Substitutions in a two-helix minibinder against YciE

The starting design is a 66-residue minibinder, modelled with both of its helices lying against a helical, largely acidic face of the ferritin-like metal-binding protein YciE from Natrialbaceae.

Target sequence: MTIESERQLFERKLEEYYGVQNALDDLQPELASNATDQDVADFFASHHEATRAQRDRAEDVFDAINAEPSGRDPATLEGILEVHEAVVADIERSDLADFETTETGKAVERLEITQLEALLVLADRIDLDADGTDALEQNKLEAEDGLETLRDLSESY

Starting design: GLTLDELRALRRPLKRAYFPVQRADDAVDKSDLSDEGKAAIKEAYKPILSAFLALIREVDKEIAAQ

Folding the sequences together gives this model.
Amino acid sequence: MTIESERQLFERKLEEYYGVQNALDDLQPELASNATDQDVADFFASHHEATRAQRDRAEDVFDAINAEPSGRDPATLEGILEVHEAVVADIERSDLADFETTETGKAVERLEITQLEALLVLADRIDLDADGTDALEQNKLEAEDGLETLRDLSESY
Amino acid sequence: GLTLDELRALRRPLKRAYFPVQRADDAVDKSDLSDEGKAAIKEAYKPILSAFLALIREVDKEIAAQ
């Protein structure tokens, strides 16, 4: 399939972002249950609800471009998680495993921010309506907030 | 024009003001207000939230133009 326009590239990237959000819905409870630091576990448990709201807002953006919500396999996220699982499997100290989990969380938030920045650039080029652009911006601000929280948790180790 | 540091300094208070308002708007959904009461309050929040997001977006465009 050939991508020939900003609109087609926007839709492709929205599908990639939506795929990441769908995978995070399954992942975040698992990360919460594996963490031994309560602040780390609490972050992933509470962030699960924020991710669902972000996914709902992404569905609104699909509606704004007259497309059905559809997720692509989140290959970049899967690569991040594959490395995470391999490293954690070699870690014996629970505090060090929790540090690795916060670092993985930071990588995931940065992936989301990168995806949302590209979507916002393309949103301007395709004249996405204000409601759709607001949804993307809110998702980006929430991802930035999550990244800052994880930075603070990382620095406590 | 403004420097990158000055643009980030403008951005920070906008983001800090946005999140309490966004959380207050979310709390309306979880309240015991009537459906009509919830809709009225959320409708009042909508332009306020949108104005914050639009301002932050304009600052972000200036940062990207560095």

On binder helix 1, K15, Y18 and F19 gather around target L141, while R11 and K15 form salt bridges with target E144. From helix 2, I56 also reaches target L141, and L53 rests against target D134, E137 and Q138. Binder R57, D60 and K61 pair with target D134, K140 and D124, respectively.

All structures and outcomes here come from prediction, and nothing was measured in a laboratory. Each design adds substitutions to the incumbent, the best binder so far, and is compared with it.

Design 1, Q22N/S50N, ranks lower than the start. Binder Q22 originally grazes target Q138 and E142, and binder S50 donates a hydrogen bond to target D134. The variant cannot be placed reliably, so what either asparagine does is unknown.

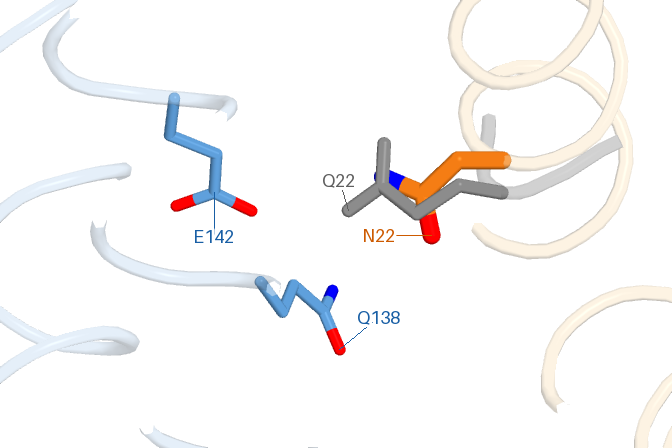
Q22N beside target Q138 and E142, with the old side chain gray, the new one orange and target residues blue. Each close-up shows one of several predicted models, with close polar atoms joined by dashes; a bond that most other predictions lack is treated as absent in the text.

Design 2, K15F/Q22N/S50H, ranks far higher and becomes the incumbent. Binder position 15 gives up its salt bridge, and the phenyl ring lies across target L141, E144 and D145, plausibly covering the leucine and the nonpolar stems of the acids. Binder H50 keeps the hydrogen bond to target D134 and adds packing, while binder R12 gains a salt bridge to target E148. Q22N is shared with design 1, which points to the other two substitutions without separating them.

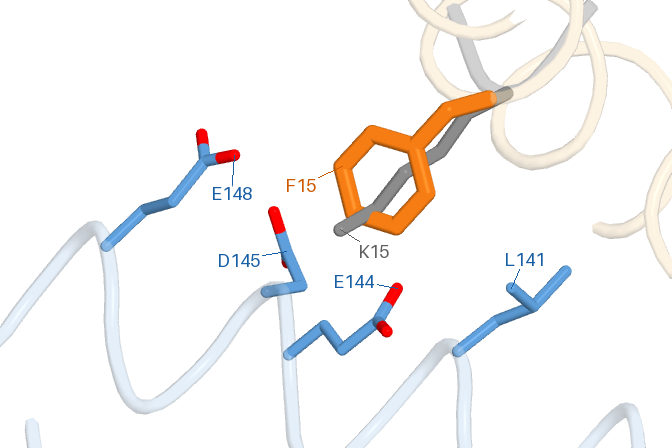
K15F with target L141, E144, D145 and E148.

Design 3, R16D/D26Y/L53I, is expected to hurt. Binder position 16 loses its salt bridges to target D145 and E148. The new tyrosine reaches target A53, R57 and E142, and the isoleucine keeps the leucine's neighbours, but binder Y18 stops packing against target Q138. The added contacts evidently do not offset the costs.

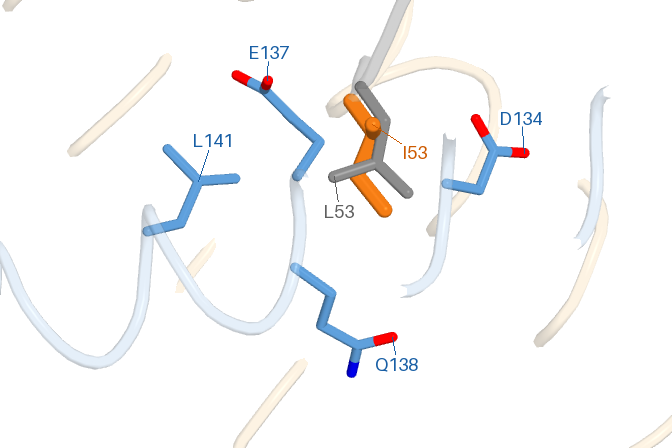
L53I with target D134, E137, Q138 and L141.

Design 4, D26Y/L53I, is predicted to be severely damaging, and no dependable complex emerges. It differs from design 3 only in retaining binder R16, so the lost salt bridges are a poor explanation for that earlier decline. The contacts do not explain why keeping the arginine fares worse.

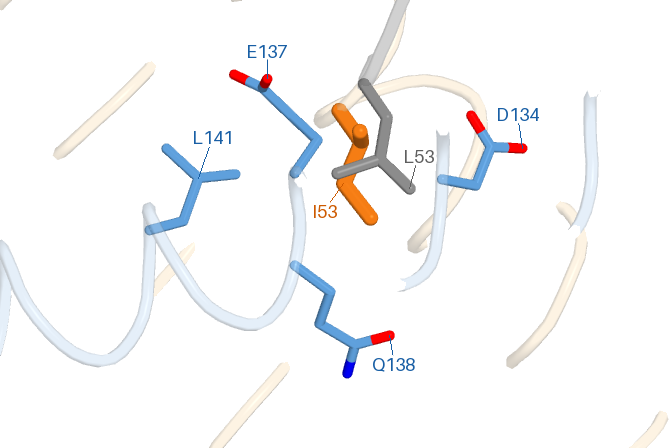
L53I among target D134, E137, Q138 and L141.

Design 5, R12A/I56M/R57A, is much less likely to bind, by the model, which finds no convincing placement. The alanines remove binder R12's salt bridge to target E148 and binder R57's packing against target L120 and T133. Methionine also replaces the branched side chain beside target L141, and any of these changes could be responsible.

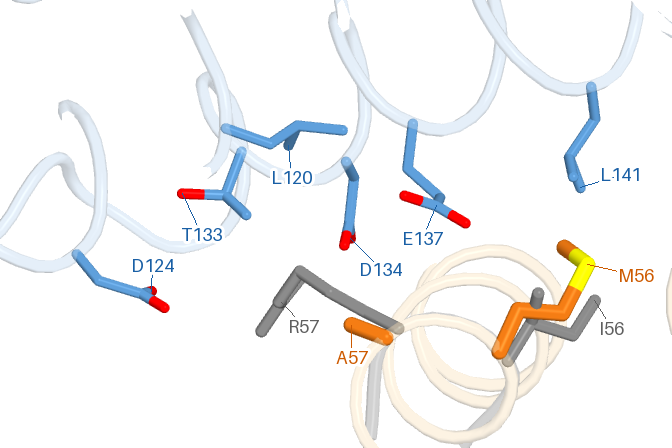
R57A and I56M overlaid on the earlier design's pose, with target L120, D124, T133, D134, E137 and L141.

Design 6, Y18T/F19L/R57A, is expected to reduce affinity sharply, and its binding mode is unresolved. Both replaced rings contact target L141 in the incumbent, and the tyrosine also hydrogen-bonds to target Q138. Shrinking them together may leave the leucine poorly covered, although binder R57 is again lost as well.

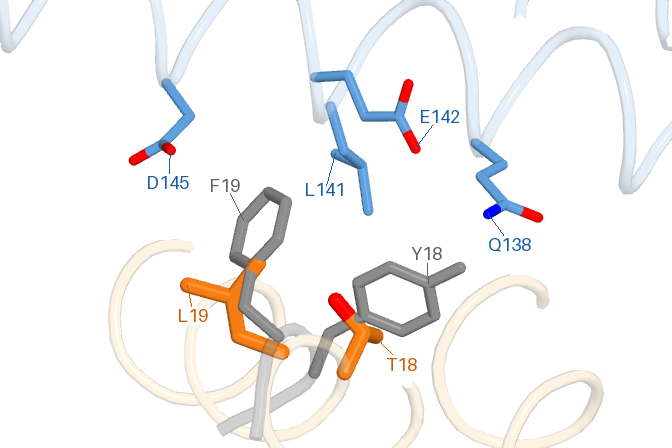
F19L and Y18T overlaid on the earlier design's pose, with target Q138, L141, E142 and D145.

Design 7, F19K/L53R/R57T, ranks far lower, with no trustworthy docking. Positive charges might seem suited to an acidic face, but these replace nonpolar side chains lying against target L141 and D134, E137 and Q138. The cost of burying charge may matter, as may the shortened reach of binder position 57.

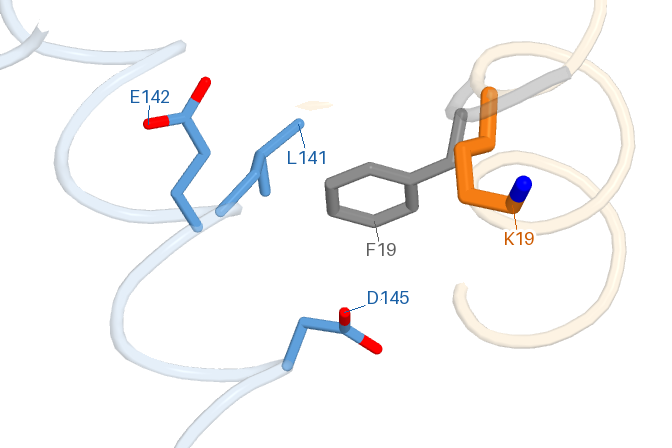
F19K overlaid on the earlier design's pose, with target L141, E142 and D145.

Design 8, F15I/H50N/L53H, is expected to hurt considerably, and the model cannot settle on an arrangement. It removes the binder's ring over target L141 and its imidazole at target D134, both introduced in design 2. It also makes position 53 more polar, so the loss cannot be assigned to one site.

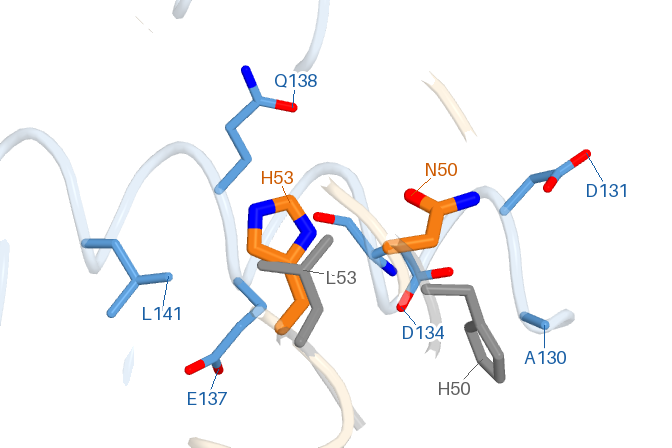
L53H and H50N with target A130, D131, D134, E137, Q138 and L141.

Design 9, F19M/L49M, is predicted to be advantageous, and both methionines are carried forward. Binder M19 keeps contact with target L141 and D145 but leaves E142, while binder M49 only brushes target Q138. Binder N22 now hydrogen-bonds to target Q138 and E142, and binder Y18 lets go of Q138. A slimmer, flexible residue at 19 may give the asparagine room, though neither substitution is tested alone.

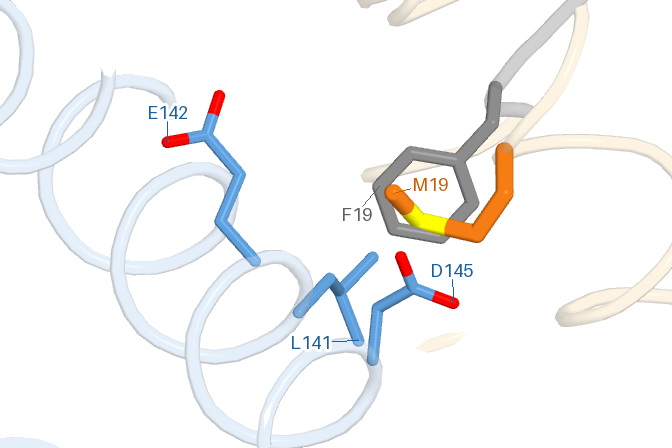
F19M with target L141, E142 and D145.

With design 10, L53Q/R57V/D60E, predicted affinity falls steeply and the pose becomes uncertain. In the incumbent, binder R57 hydrogen-bonds to the backbone of target L120 and pairs with target D124, which valine can do neither of. Position 53 loses its nonpolar character, and the acid that pairs with target K140 is lengthened close to the like charge of target E137.

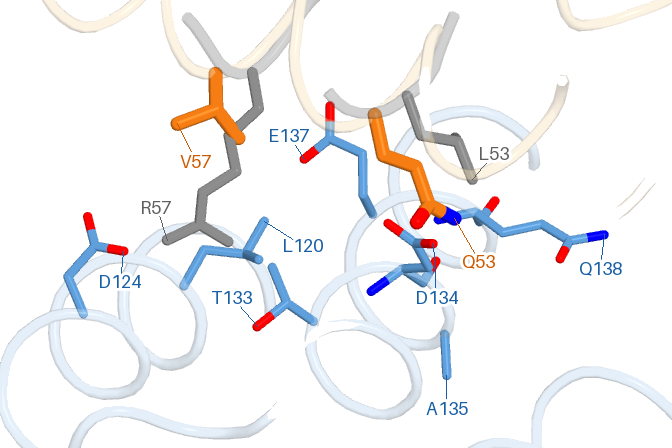
L53Q and R57V overlaid on the earlier design's pose, with target L120, D124, T133, D134, A135, E137 and Q138.

Design 11, R12F/R23Y/L53Y, also ranks far lower. Binder Y23 gains a hydrogen bond to target D145, and binder Y53 extends to target L141 and hydrogen-bonds to Q138. However, binder F12 has no lasting partner in place of the salt bridge to target E148. Replacing two arginines also makes the binder less complementary in charge, which may outweigh the new contacts.

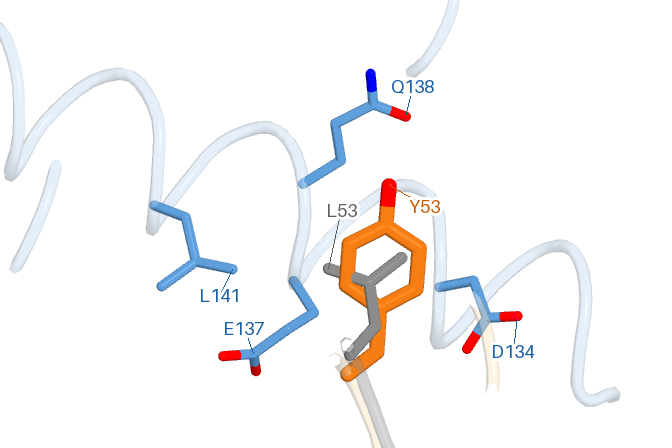
L53Y with target D134, E137, Q138 and L141.

Design 12, D26Y/A44K, is expected to enhance affinity and becomes the incumbent. Where the aspartate had no stable partner, binder Y26 lies against target A50, A53 and E142 and hydrogen-bonds to target R57 and E142. Binder position 44 stays clear of the target, so the tyrosine is the likelier contributor, although added positive charge could help. Its showing in designs 3 and 4 may reflect the accompanying L53I or the earlier background.

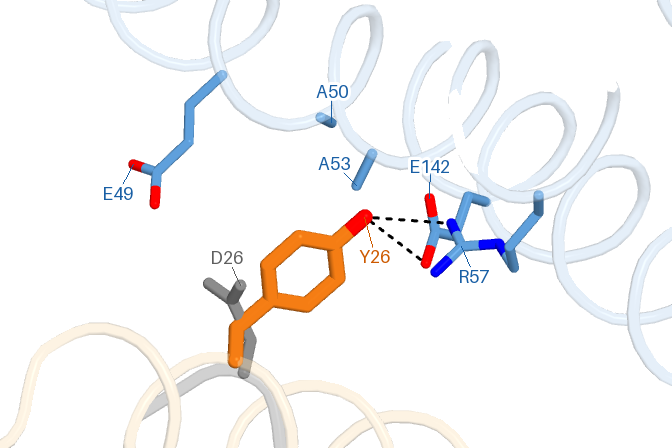
D26Y with target E49, A50, A53, R57 and E142.

Design 13, R12I/F15I/N22F, is far less likely to bind in the model, and its position on the target is undetermined. The substitutions remove the charge facing target E148, the flat ring over target L141, and the amide bonded to target Q138 and E142. Nonpolar replacements cannot supply the lost polar interactions, a plausible part of the decline.

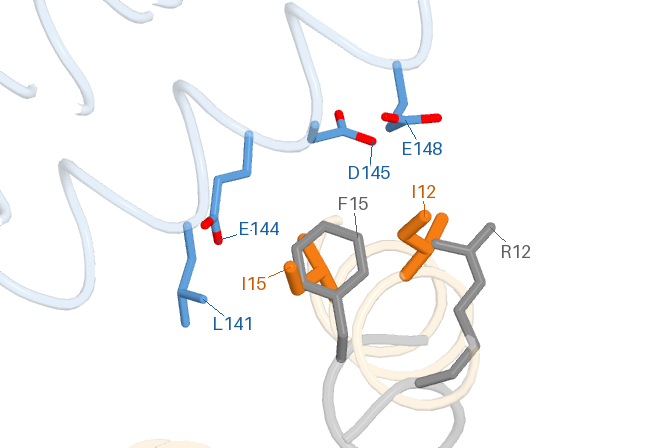
F15I and R12I with target L141, E144, D145 and E148.

Design 14, R12K/Y26E/K61E, is predicted to be strongly damaging. Binder E26 loses the tyrosine's contacts and sits near target E142, while binder E61 faces target D124, suggesting repulsion at both sites. Binder R57 loses its own salt bridge to D124, and K12 fails to hold target E148. New salt bridges from binder R16 and R23 do not compensate.

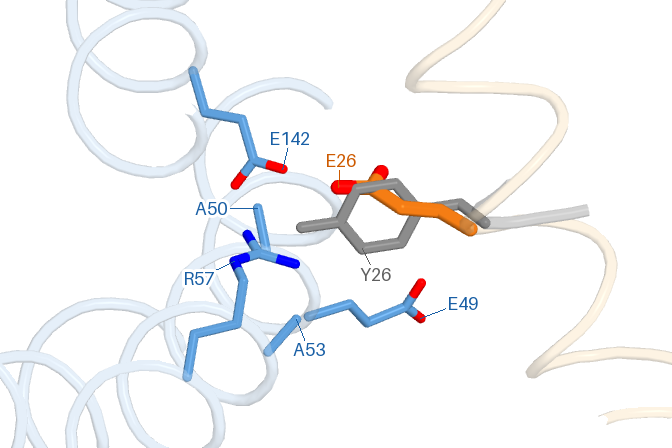
Y26E with target E49, A50, A53, R57 and E142.

Design 15, A51G/L53I, ranks lower. The isoleucine still meets target D134 and E137 but no longer Q138, while binder position 51 contacts the target in neither form. Glycine and β-branched isoleucine both favor helices less than the residues they replace, so a less stable helix 2 is another possible cause.

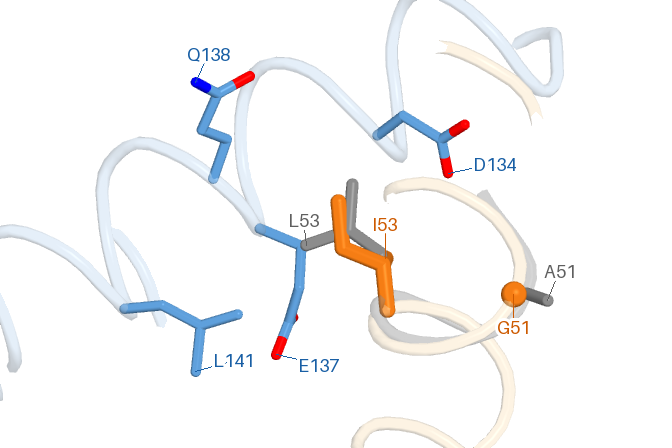
L53I and A51G with target D134, E137, Q138 and L141.

Design 16, M49Y/R57E, is expected to hurt greatly and yields no credible complex. Binder M49 makes only glancing contact with target Q138, whereas binder R57 engages target L120, D124 and T133. Reversing that charge beside D124 is the likelier cause, although the bulkier tyrosine cannot be excluded.

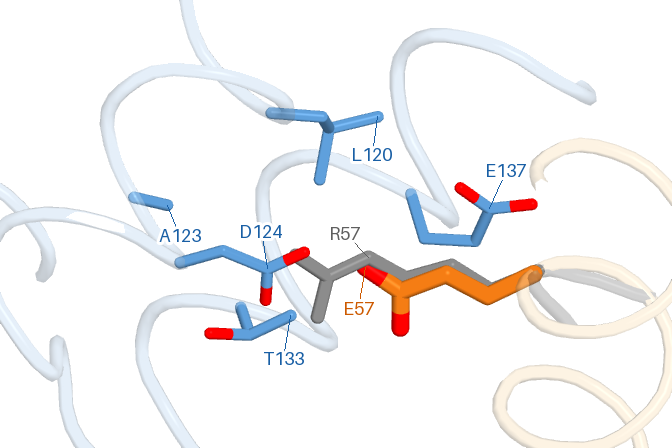
R57E overlaid on the earlier design's pose, with target L120, A123, D124, T133 and E137.

For design 17, F15L/L53Q/K61E, the model predicts much weaker binding. Binder L15 keeps the phenylalanine's partners, but binder Q53 retains only target E137, and binder E61 loses the salt bridge to target D124. Binder Y26 also slips from target A50 and R57, suggesting that the disturbance spreads across the interface.

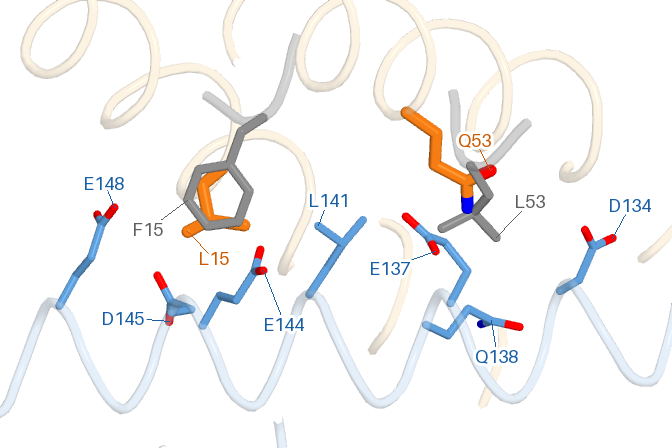
F15L and L53Q with target D134, E137, Q138, L141, E144, D145 and E148.

The best design overall is design 12, which carries K15F/F19M/Q22N/D26Y/A44K/L49M/S50H. It ranks far above the start, and its interface is predicted with confidence.

Final design: GLTLDELRALRRPLFRAYMPVNRADYAVDKSDLSDEGKAAIKEKYKPIMHAFLALIREVDKEIAAQ

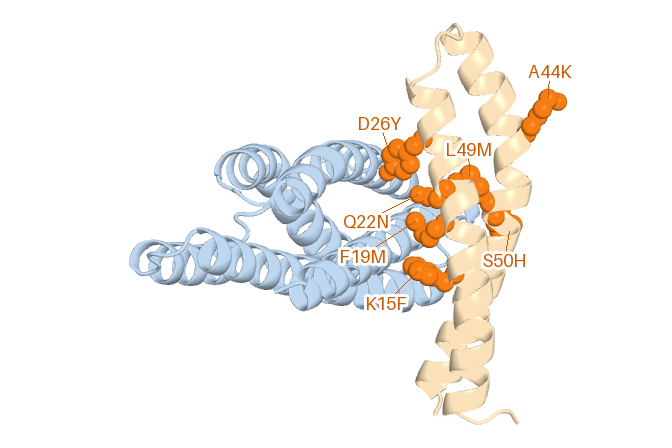
The final complex, with the target pale blue, the binder pale orange and side chains that differ from the start as orange spheres.

The predictions favor covering target L141 with nonpolar and aromatic side chains, here binder F15, Y18, M19 and I56. Beside that patch, they favor a small amide at binder position 22 for target Q138 and E142, a tyrosine at 26 reaching target A50, A53 and R57, and a histidine at 50 for target D134. Around the rim, basic residues meet the target's acids: binder R11 and R12 pair with E144 and E148, and binder R57 and K61 with D124.

Every design replacing binder R12, L53 or R57 ranks lower, though always with other substitutions present, so the predictions favor keeping all three. They disfavor acids facing target D124 or E142, and extra aromatic contacts bought at the expense of the binder's arginines.